The target was an antirepressor protein from Enterobacterales, or possibly a single domain of it.

Target sequence: MKKSEVLGYFGGVVKTAAALGTSKTTVSMWGEEVPWKWALLIQAVTAGALKYELHIPTVVIPGSDHNPPSNQGGDS

The site centred on a helical stretch containing W36, K37, W38, L40 and L41, flanked by residues M29 to P35 and by a mostly looped segment running onward from Y52. The binder was an antibody Fv.

Starting sequences: VH: QVQLQESGPGLVKPSQTLSLTCSFSGFSLSTSLIEVGWIRQPSGKGLEWLAHIFWNGDTLYNPSLKSRLTISKDTSKNQVSLKITSVTAADTAVYFCARESLGLLDRYDWGQGTLVTVSS VL: DIQMTQSTSSLSASVGDRVTITCRASQDIDKYLSWYQQKPGKAVKLLIYYADKLQSGVPSRFSGSGSGTDYTLTISSLQQEDFATYFCLQTYDELLTFGQGTKLEIK

Predicted structure:
């Protein structure tokens, strides 16, 4: 999730900070990519209009890891 | 003053389910935008993050243990719980809960930890 | 996985010494790194967040620095209460990972 995409959605740094309940300083600190926890919050706040996909790879667990992680959302 | 207190069984037999509870004071799970996580530390070893539960009920698990872990919250009791199924001696550790409040600056407040021993 | 390496597992020092503890990430973590202090039987205490920001209530003798893959915690003049285990945590990705810790012991 790109910072520029988030700022475009909310209408700049001030409105983004207000929508997320944080400070302008916190939003301004973000690099080109939004930190992953902020990305999860933004996906929730925008009801999925801005999307974030987990980057956790499928973990090789000795003898059994055939399932991808499914730890986004309430099913688990 | 935010405080976290872990509670657990102390001793669990192999193959049983380990149940842990984190109780909170100084804030409310029902009205706060917070994340809660569980961490463990085997004796003389490194720390390992186990699971997250977020304000909206979303969960995230360490993939290496995912099939054995369940994190849940009870907002009426102001508690978060962790269950670990099919425990072995490798699950012997000090278990910590930690939380991050609104601000998401990756600043965790930790509990004191509770020792769980898996032994026959 | 992002692996965090603290190459020194134990460090001996005296009160008044300047102590440096390092943490290396297996990839660029863009300063999403924090430092914690651990003492037996006590809650783990946050010292430094976002690589170089001092947590409120933490003595100014503690400082952090670094970027990219290499990060440093410095204690400018070691005090008796600073003998503890110190570890880093990366929060760059969804699987949070810790350094193995550096135990700071009295010389």
């Amino acid at each position: 999730m790109k910072k520029s995409e988030v700022l475009g959605y909310f209408g700049g740094v001030v409105k983004t900070a207000a929508a997320l309940g944080t400070s302008k300083t916190t939003v301004s600190m973000w690099g080109e990519e939004v930190p992953w926890k902020w990305a999860l919050l933004i996906q929730a706040v925008t009801a999925g209009a801005l999307k974030y996909e987990l980057h956790i790879p499928t973990v090789v667990i000795p003898g059994s890891d055939h399932n991808p992680p499914s730890n986004q959302g309430g099913d688990s | 003053q935010v405080q976290l207190q872990e509670s657990g069984p102390g001793l669990v037999k192999p193959s049983q389910t380990l149940s842990l509870t984190c109780s909170f004071s100084g804030f409310s799970l029902s009205t706060s935008l917070i994340e809660v996580g569980w961490i463990r530390q085997p004796s003389g070893k490194g720390l390992e993050w186990l699971a997250h539960i977020f304000w909206n009920g979303d969960t995230l698990y360490n993939p290496s243990l995912k099939s054995r872990l369940t994190i849940s919250k009870d907002t009426s009791k102001n508690q978060v719980s962790l269950k670990i199924t099919s425990v072995t001696a490798a699950d012997t550790a000090v278990y910590f809960c930690a939380r991050e409040s609104l601000g998401l600056l990756d600043r965790y407040d930790w509990g004191q930890g509770t020792l769980v021993t898996v032994s026959s | 996985d992002i692996q965090m390496t603290q190459s020194t597992s134990s460090l001996s020092a005296s009160v008044g010494d300047r102590v440096t503890i390092t943490c290396r990430a297996s990839q660029d973590i863009d300063k999403y790194l924090s430092w914690y202090q651990q003492k037996p039987g006590k809650a783990v205490k946050l010292l430094i967040y976002y690589a170089d920001k001092l947590q409120s209530g933490v003595p100014s003798r503690f400082s952090g620095s670094g970027s990219g893959t290499d990060y440093t915690l410095t204690i400018s003049s070691l005090q008796q209460e600073d003998f503890a285990t110190y570890f880093c945590l990366q929060t760059y990705d969804e699987l949070l990972t810790f350094g193995q810790g550096t135990k700071l012991e009295i010389k």

Binder residues are marked HC (heavy chain) or LC (light chain), and unmarked residues belong to the target. Numbering is sequential along each chain and follows no antibody scheme. All structures and binding effects came from computer models, and none was measured.

At the start, HC E35, HC E100 and HC D106 formed salt bridges with K37, while side chains from both chains surrounded W36.

## Trial 1: HC 57, LC 91 and LC 93

The swaps HC G57T, LC T91S and LC D93L left predicted affinity about level. HC 57 had no steady contact in either form, and LC 91 kept its backbone hydrogen bond to W36. LC 93 traded its own backbone bond to W36 for packing against H55. The pose shifted, with gains and losses elsewhere that may have cancelled out. The parent sequence, the best design so far, was kept.

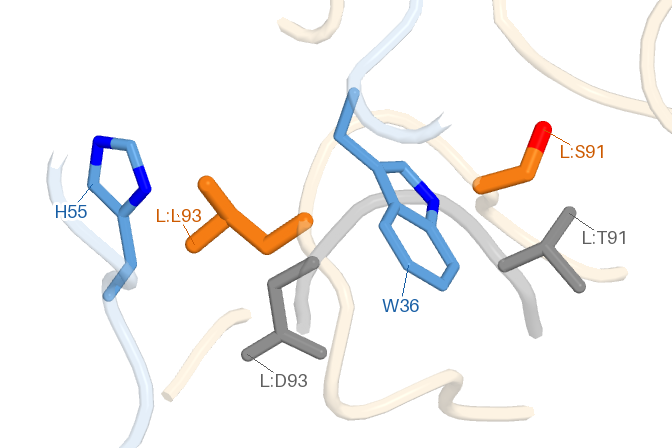
LC D93L and LC T91S near W36 and H55, with old side chains in gray, new ones in orange and target residues in blue. The close-ups each come from a single predicted structure, whose polar contacts are dashed; the discussion ignores those that don't recur across predictions.

## Trial 2: HC 34, 35 and 100

Compared with the parent sequence, the binder carrying HC I34V, HC E35I and HC E100D showed a predicted gain in affinity. HC 35, in CDR-H1, gave up its salt bridge and packed against K37 instead. The shorter HC D100 kept its salt bridge and also packed there, while HC 34 stayed out of contact.

Lysine carries its charge on a hydrocarbon stem, so a mix of acidic and nonpolar partners may have suited it. However, the pose also shifted, bringing LC D30 against G31 and E32, and no single swap could be credited. All three were carried forward.

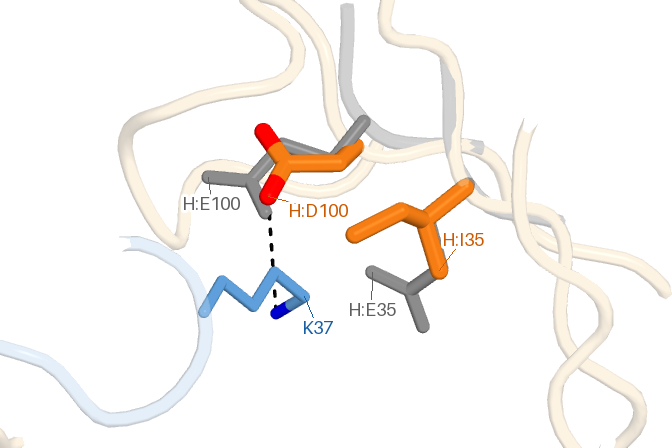
HC E100D and HC E35I around K37, with the old binder overlaid on the new pose.

## Trial 3: HC 54, HC 105 and LC 30

With HC F54R, HC L105K and LC D30A, the binder was predicted to bind far worse, and no reliable pose emerged. HC F54, in CDR-H2, had lain against W36 and L40, and LC D30 had hydrogen-bonded to the backbone of E32 and E33. HC L105 had lacked a steady contact. Putting a charge on a nonpolar patch and removing a hydrogen-bonding side chain were both plausible costs. The swaps were dropped.

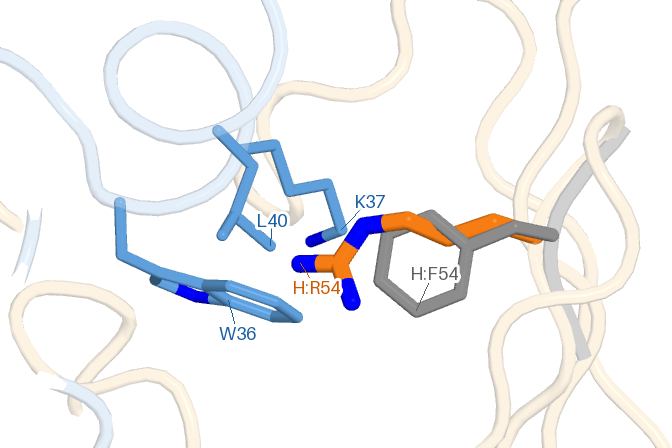
HC F54R overlaid on the parent pose near W36, K37 and L40.

## Trial 4: HC 54

HC F54Y gave a binder expected to be far looser than the parent sequence, with no dependable pose. Tyrosine adds only a hydroxyl to the ring that had rested on W36 and L40. The result suggested that this spot lacked either room or a partner for a polar group. Phenylalanine stayed.

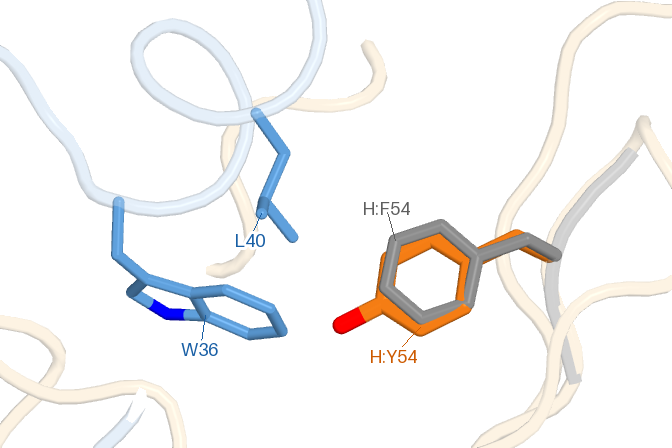
HC F54Y overlaid on the parent pose beside W36 and L40.

## Trial 5: HC 55, HC 104, LC 32 and LC 50

The variant with HC W55Y, HC L104T, LC Y32F and LC Y50I probably bound far worse, according to the model, which could not place it reliably. HC W55 and LC Y50 had only grazed the target, and HC L104 had made no steady contact. LC Y32, in CDR-L1, had hydrogen-bonded to the backbone of G31 and E33 and packed against E33 and P35. Its missing hydroxyl was a natural suspect, though not an isolated one. None of the swaps was kept.

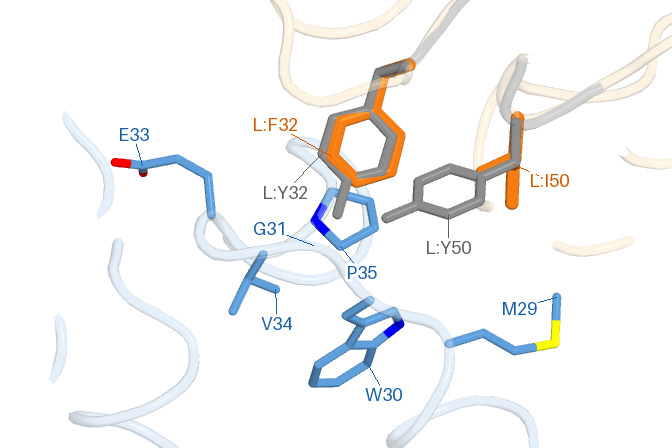
LC Y32F and LC Y50I overlaid on the parent pose near M29, G31, E33 and P35.

## Trial 6: HC 60

In the HC L60Q variant, the predicted hold on the target was weaker. The CDR-H2 leucine had packed against W36, L54 and I56, whereas glutamine only brushed these residues and T58 in a shifted pose. A polar amide seemed a poor match for this greasy surface, and leucine was retained.

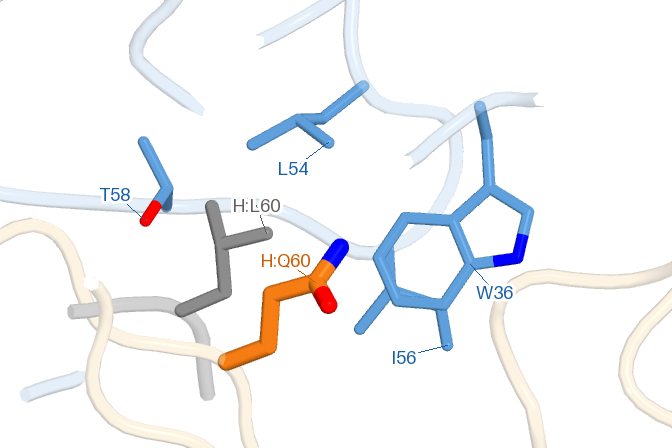
HC L60Q beside W36, L54, I56 and T58.

## Trial 7: HC 100, 101 and 106

HC D100E, HC S101P and HC D106G brought a large loss of predicted affinity and left the pose uncertain. Both CDR-H3 aspartates had formed salt bridges with K37, while HC S101 had no steady contact. Glutamate at HC 100 had reached K37 in the starting design, so the lost charge at HC 106 or the proline's constraint on the loop seemed likelier causes. The parent sequence stood.

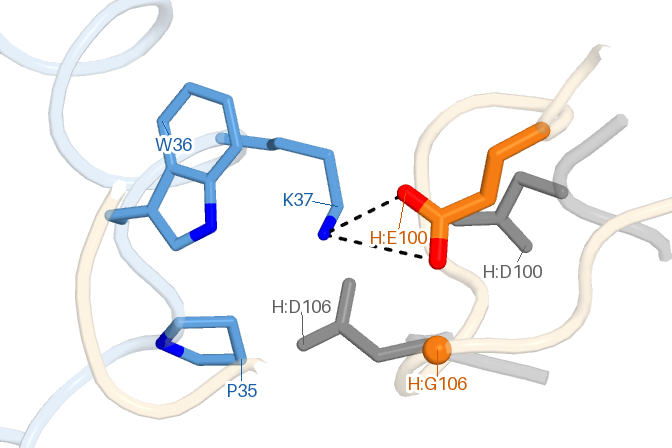
HC D100E and HC D106G near P35, W36 and K37.

## Trial 8: HC 101

Relative to the parent sequence, the binder carrying HC S101D gained predicted affinity. Neither serine nor aspartate touched the target steadily, and the only contact change was that HC D100 stopped packing against K37 while keeping its salt bridge. The contacts did not explain the gain, although extra negative charge in the loop facing K37 might have helped. The swap was carried forward.

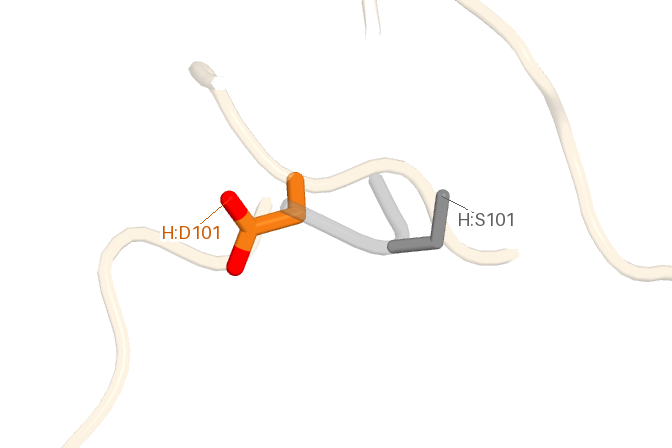
HC S101D, with no target residue close enough to be drawn.

## Trial 9: HC 102, HC 108, LC 94 and LC 96

As for HC L102I, HC Y108Q, LC E94T and LC L96Y, the binder ended up far worse in predicted binding and had no trustworthy pose. HC L102 had packed against K37, W38 and L41, and HC Y108 had hydrogen-bonded to K37. LC E94, in CDR-L3, had bonded to Y52, H55 and the backbone of H55 and I56, a network that the shorter threonine probably could not span. LC L96 had only skimmed W36. With so much disturbed, the cause remained open, and the set was discarded.

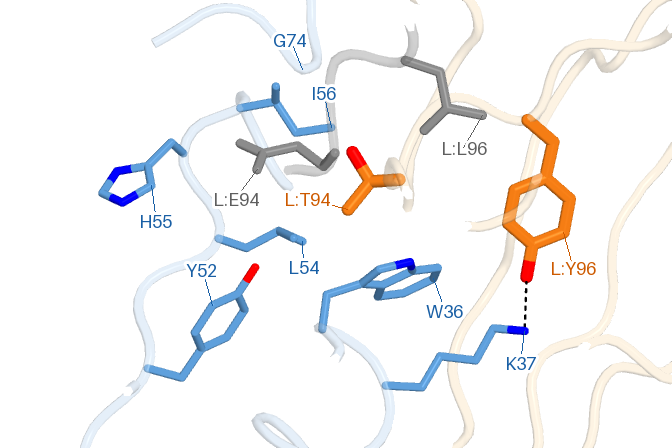
LC E94T and LC L96Y near W36, Y52, L54, H55 and I56.

## Trial 10: HC 100, HC 105, HC 108 and LC 32

HC D100L, HC L105Q, HC Y108V and LC Y32F made a binder expected to be much looser, and its placement was unresolved. The swaps removed the groups through which HC D100 and HC Y108 had engaged K37, along with the hydroxyl of LC Y32. They also made HC 105 polar where it had packed against M29. Any of these could have contributed, and none was adopted.

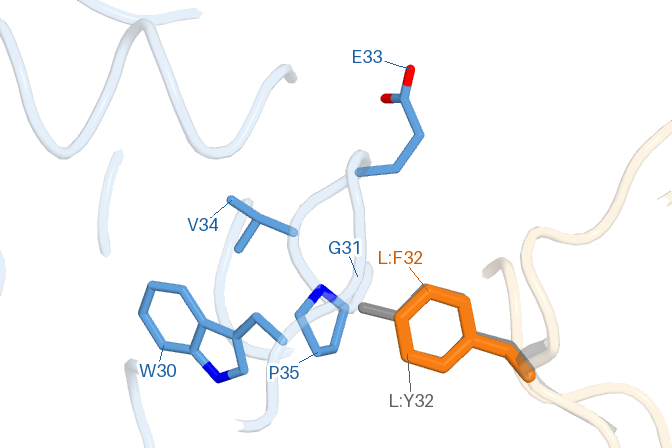
LC Y32F overlaid on the parent pose near G31, E33 and P35.

## Trial 11: HC 105

The HC L105G variant was predicted to bind worse. The CDR-H3 leucine had rested on M29, and glycine made no steady contact. As the pose shifted, some contacts formed elsewhere, but LC D30 and LC Y92 lost their packing against E32 and E33. In this setting, the new contacts apparently did not repay the losses, so the parent sequence was kept.

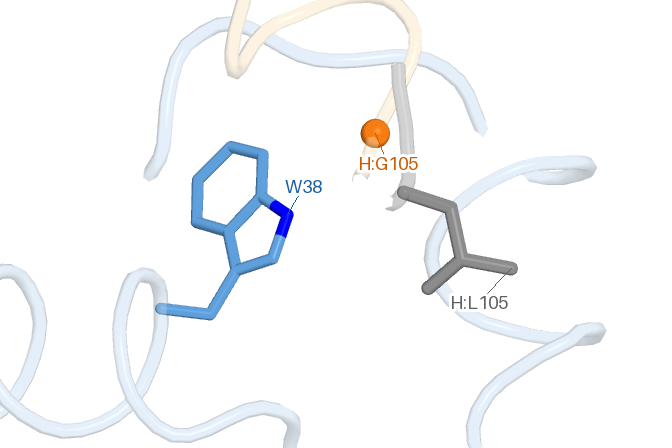
HC L105G with W38, the old binder overlaid on the new pose.

## Trial 12: HC 54, HC 100, HC 105 and LC 91

With HC F54Y, HC D100E, HC L105F and LC T91Y, the modelled hold on the target was far weaker, and no convincing pose was found. Every swap enlarged a side chain: HC 54 by W36 and L40, HC 100 by K37, HC 105 by M29, and LC 91 at the edge of W36. HC F54Y alone had produced a similar result in trial 4, so little could be learned about the others. All were dropped.

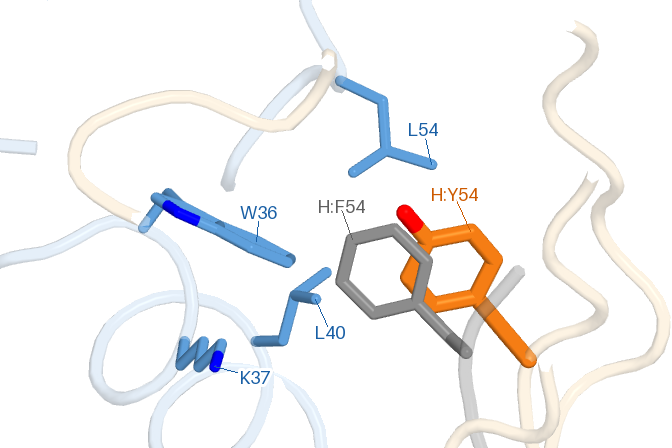
HC F54Y among W36, K37, L40 and L54.

## Trial 13: HC 105, LC 30 and LC 50

HC L105K, LC D30N and LC Y50F caused a large fall in predicted affinity. The pose shifted, HC 105 lost M29, and LC 50 remained at the fringe of the site. LC D30 had sat close to the like-charged E32, so a neutral asparagine might have seemed helpful. Yet LC N30 lost the backbone hydrogen bonds to E32 and E33 and merely grazed E33. Those bonds may have outweighed the repulsion, though the swap was not tested alone. The parent sequence remained.

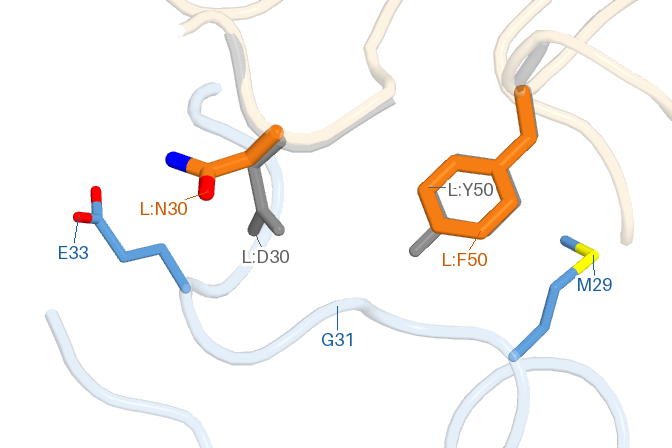
LC D30N and LC Y50F near M29, G31 and E33, with the old binder overlaid on the new pose.

## Trial 14: HC 57, HC 60, HC 105 and LC 95

Against the parent sequence, the binder carrying HC G57K, HC L60F, HC L105G and LC L95Q showed higher predicted affinity. HC 60 exchanged packing against W36 and L54 for W36, L40 and V60. HC 57 stayed out of contact, HC 105 lost M29, and LC 95 loosened its contact with I56. In the shifted pose, LC Y50 took up M29, HC F54 reached K37 and LC Y92 met H55.

The larger nonpolar side chain at HC 60 was a plausible contributor, consistent with trial 6, but was not isolated. HC L105G had been unfavorable alone, so it was either outweighed here or behaved differently in this setting. All four swaps were carried forward.

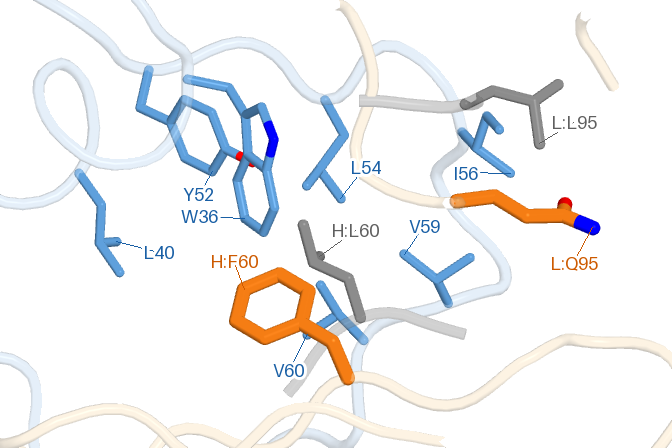
HC L60F and LC L95Q near W36, L40, L54, I56, V59 and V60.

## Trial 15: HC 54

As for HC F54W, predicted binding ended up far worse, without a credible pose. Phenylalanine had nestled against W36, K37 and L40. Tryptophan, like tyrosine, is larger and adds a polar group, which suggested a snug site suited to a plain phenyl ring. The swap was rejected.

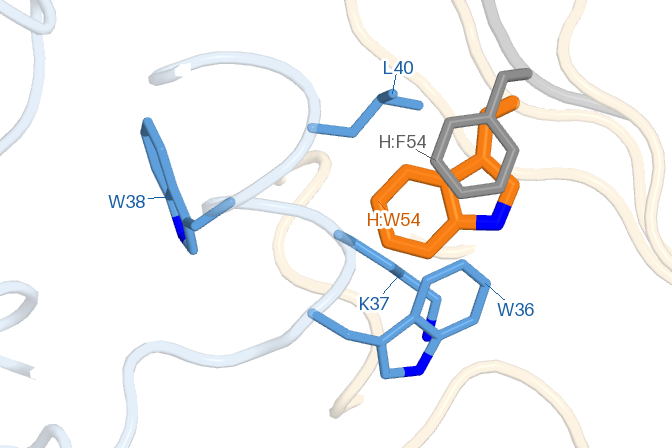
HC F54W overlaid on the parent pose near W36, K37, W38 and L40.

## Trial 16: LC 32

LC Y32H yielded a binder predicted to be far looser than the parent sequence. Histidine kept the hydrogen bond to the E33 backbone and the packing against P35, but lost the bond to G31 and the packing against E33. The pose shifted, and HC F60 let go of V60. Tyrosine's reach and hydroxyl probably both mattered, which also fitted the variants containing LC Y32F. Tyrosine stayed.

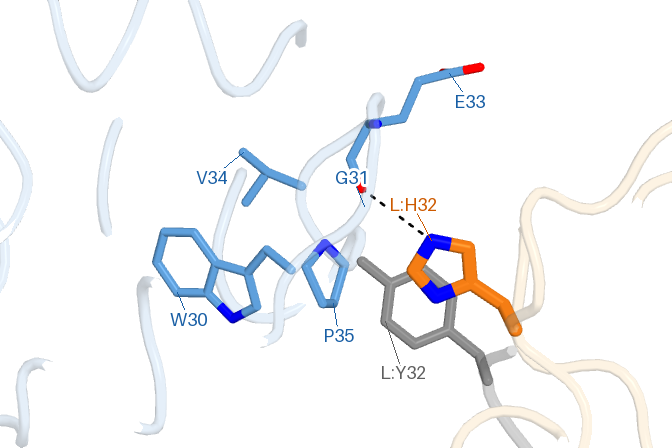
LC Y32H beside G31, E33 and P35.

## Trial 17: HC 55, HC 56 and LC 92

The variant with HC W55S, HC N56A and LC Y92K was modelled as binding far worse, and it took a different pose. HC 55 lost its packing against L41 and P69, and HC 56 lost light contacts with H66 and N67. LC Y92 had hydrogen-bonded to E33 and packed against E33 and H55, whereas lysine only brushed W36 and formed no salt bridge with E33. Losing aromatic surface on both chains may have unseated the binder. The swaps were not kept.

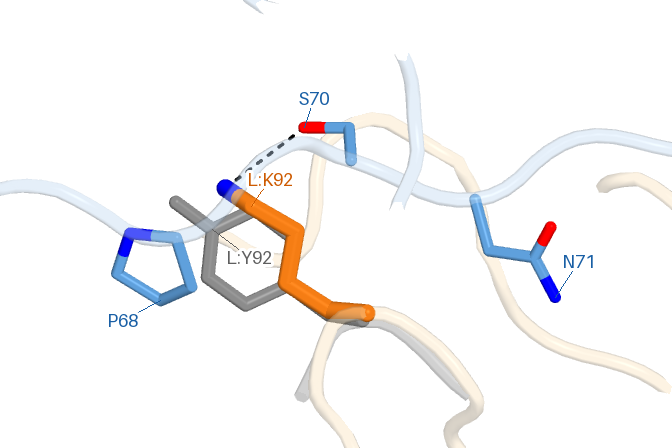
LC Y92K with P68, S70 and N71, the old binder overlaid on the new pose.

## The resulting design

The best design came from trial 14. It combined HC I34V, HC E35I, HC G57K, HC L60F, HC E100D, HC S101D, HC L105G and LC L95Q. Its predicted binding was far better than that of the starting design, and its interface was modelled with confidence.

Final sequences: VH: QVQLQESGPGLVKPSQTLSLTCSFSGFSLSTSLVIVGWIRQPSGKGLEWLAHIFWNKDTFYNPSLKSRLTISKDTSKNQVSLKITSVTAADTAVYFCARDDLGLGDRYDWGQGTLVTVSS VL: DIQMTQSTSSLSASVGDRVTITCRASQDIDKYLSWYQQKPGKAVKLLIYYADKLQSGVPSRFSGSGSGTDYTLTISSLQQEDFATYFCLQTYDEQLTFGQGTKLEIK

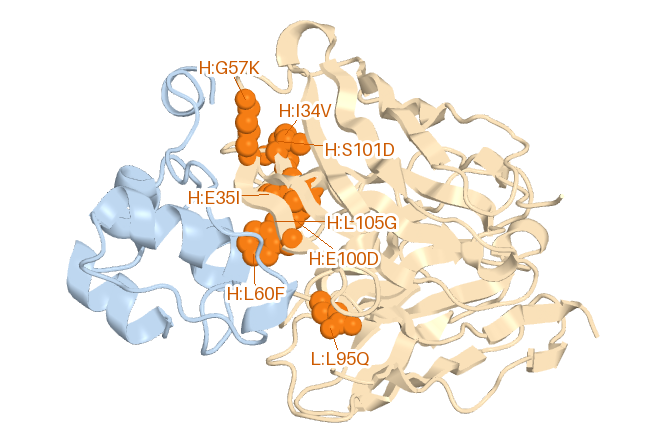
The final complex, with the target in pale blue, the binder in pale orange and side chains that differ from the start as orange spheres.

## What the target wanted

The predictions favored mixed chemistry around K37: acids at HC 100 and HC 106, a hydrogen bond from HC Y108, and nonpolar packing from HC I35 and HC L102. Aspartate at HC 101 also helped, without direct contact. On W36 and L40, they favored phenylalanine at HC 54 and a sizeable nonpolar side chain at HC 60.

On the light chain, the clearest preference was for tyrosine at LC 32, bonded to the backbone of G31 and E33. The best model also used LC D30 and LC Y92 along that loop, LC E94 against Y52, H55 and I56, and HC W55 against L41 and P69, although these positions were only ever changed in combination.

The predictions argued against larger or more polar rings at HC 54, glutamine at HC 60, histidine at LC 32, and glycine at HC 105 as a lone swap. Less conclusively, they also disfavored removing the CDR-H3 acids that paired with K37 or the light-chain side chains that gripped the target's backbone.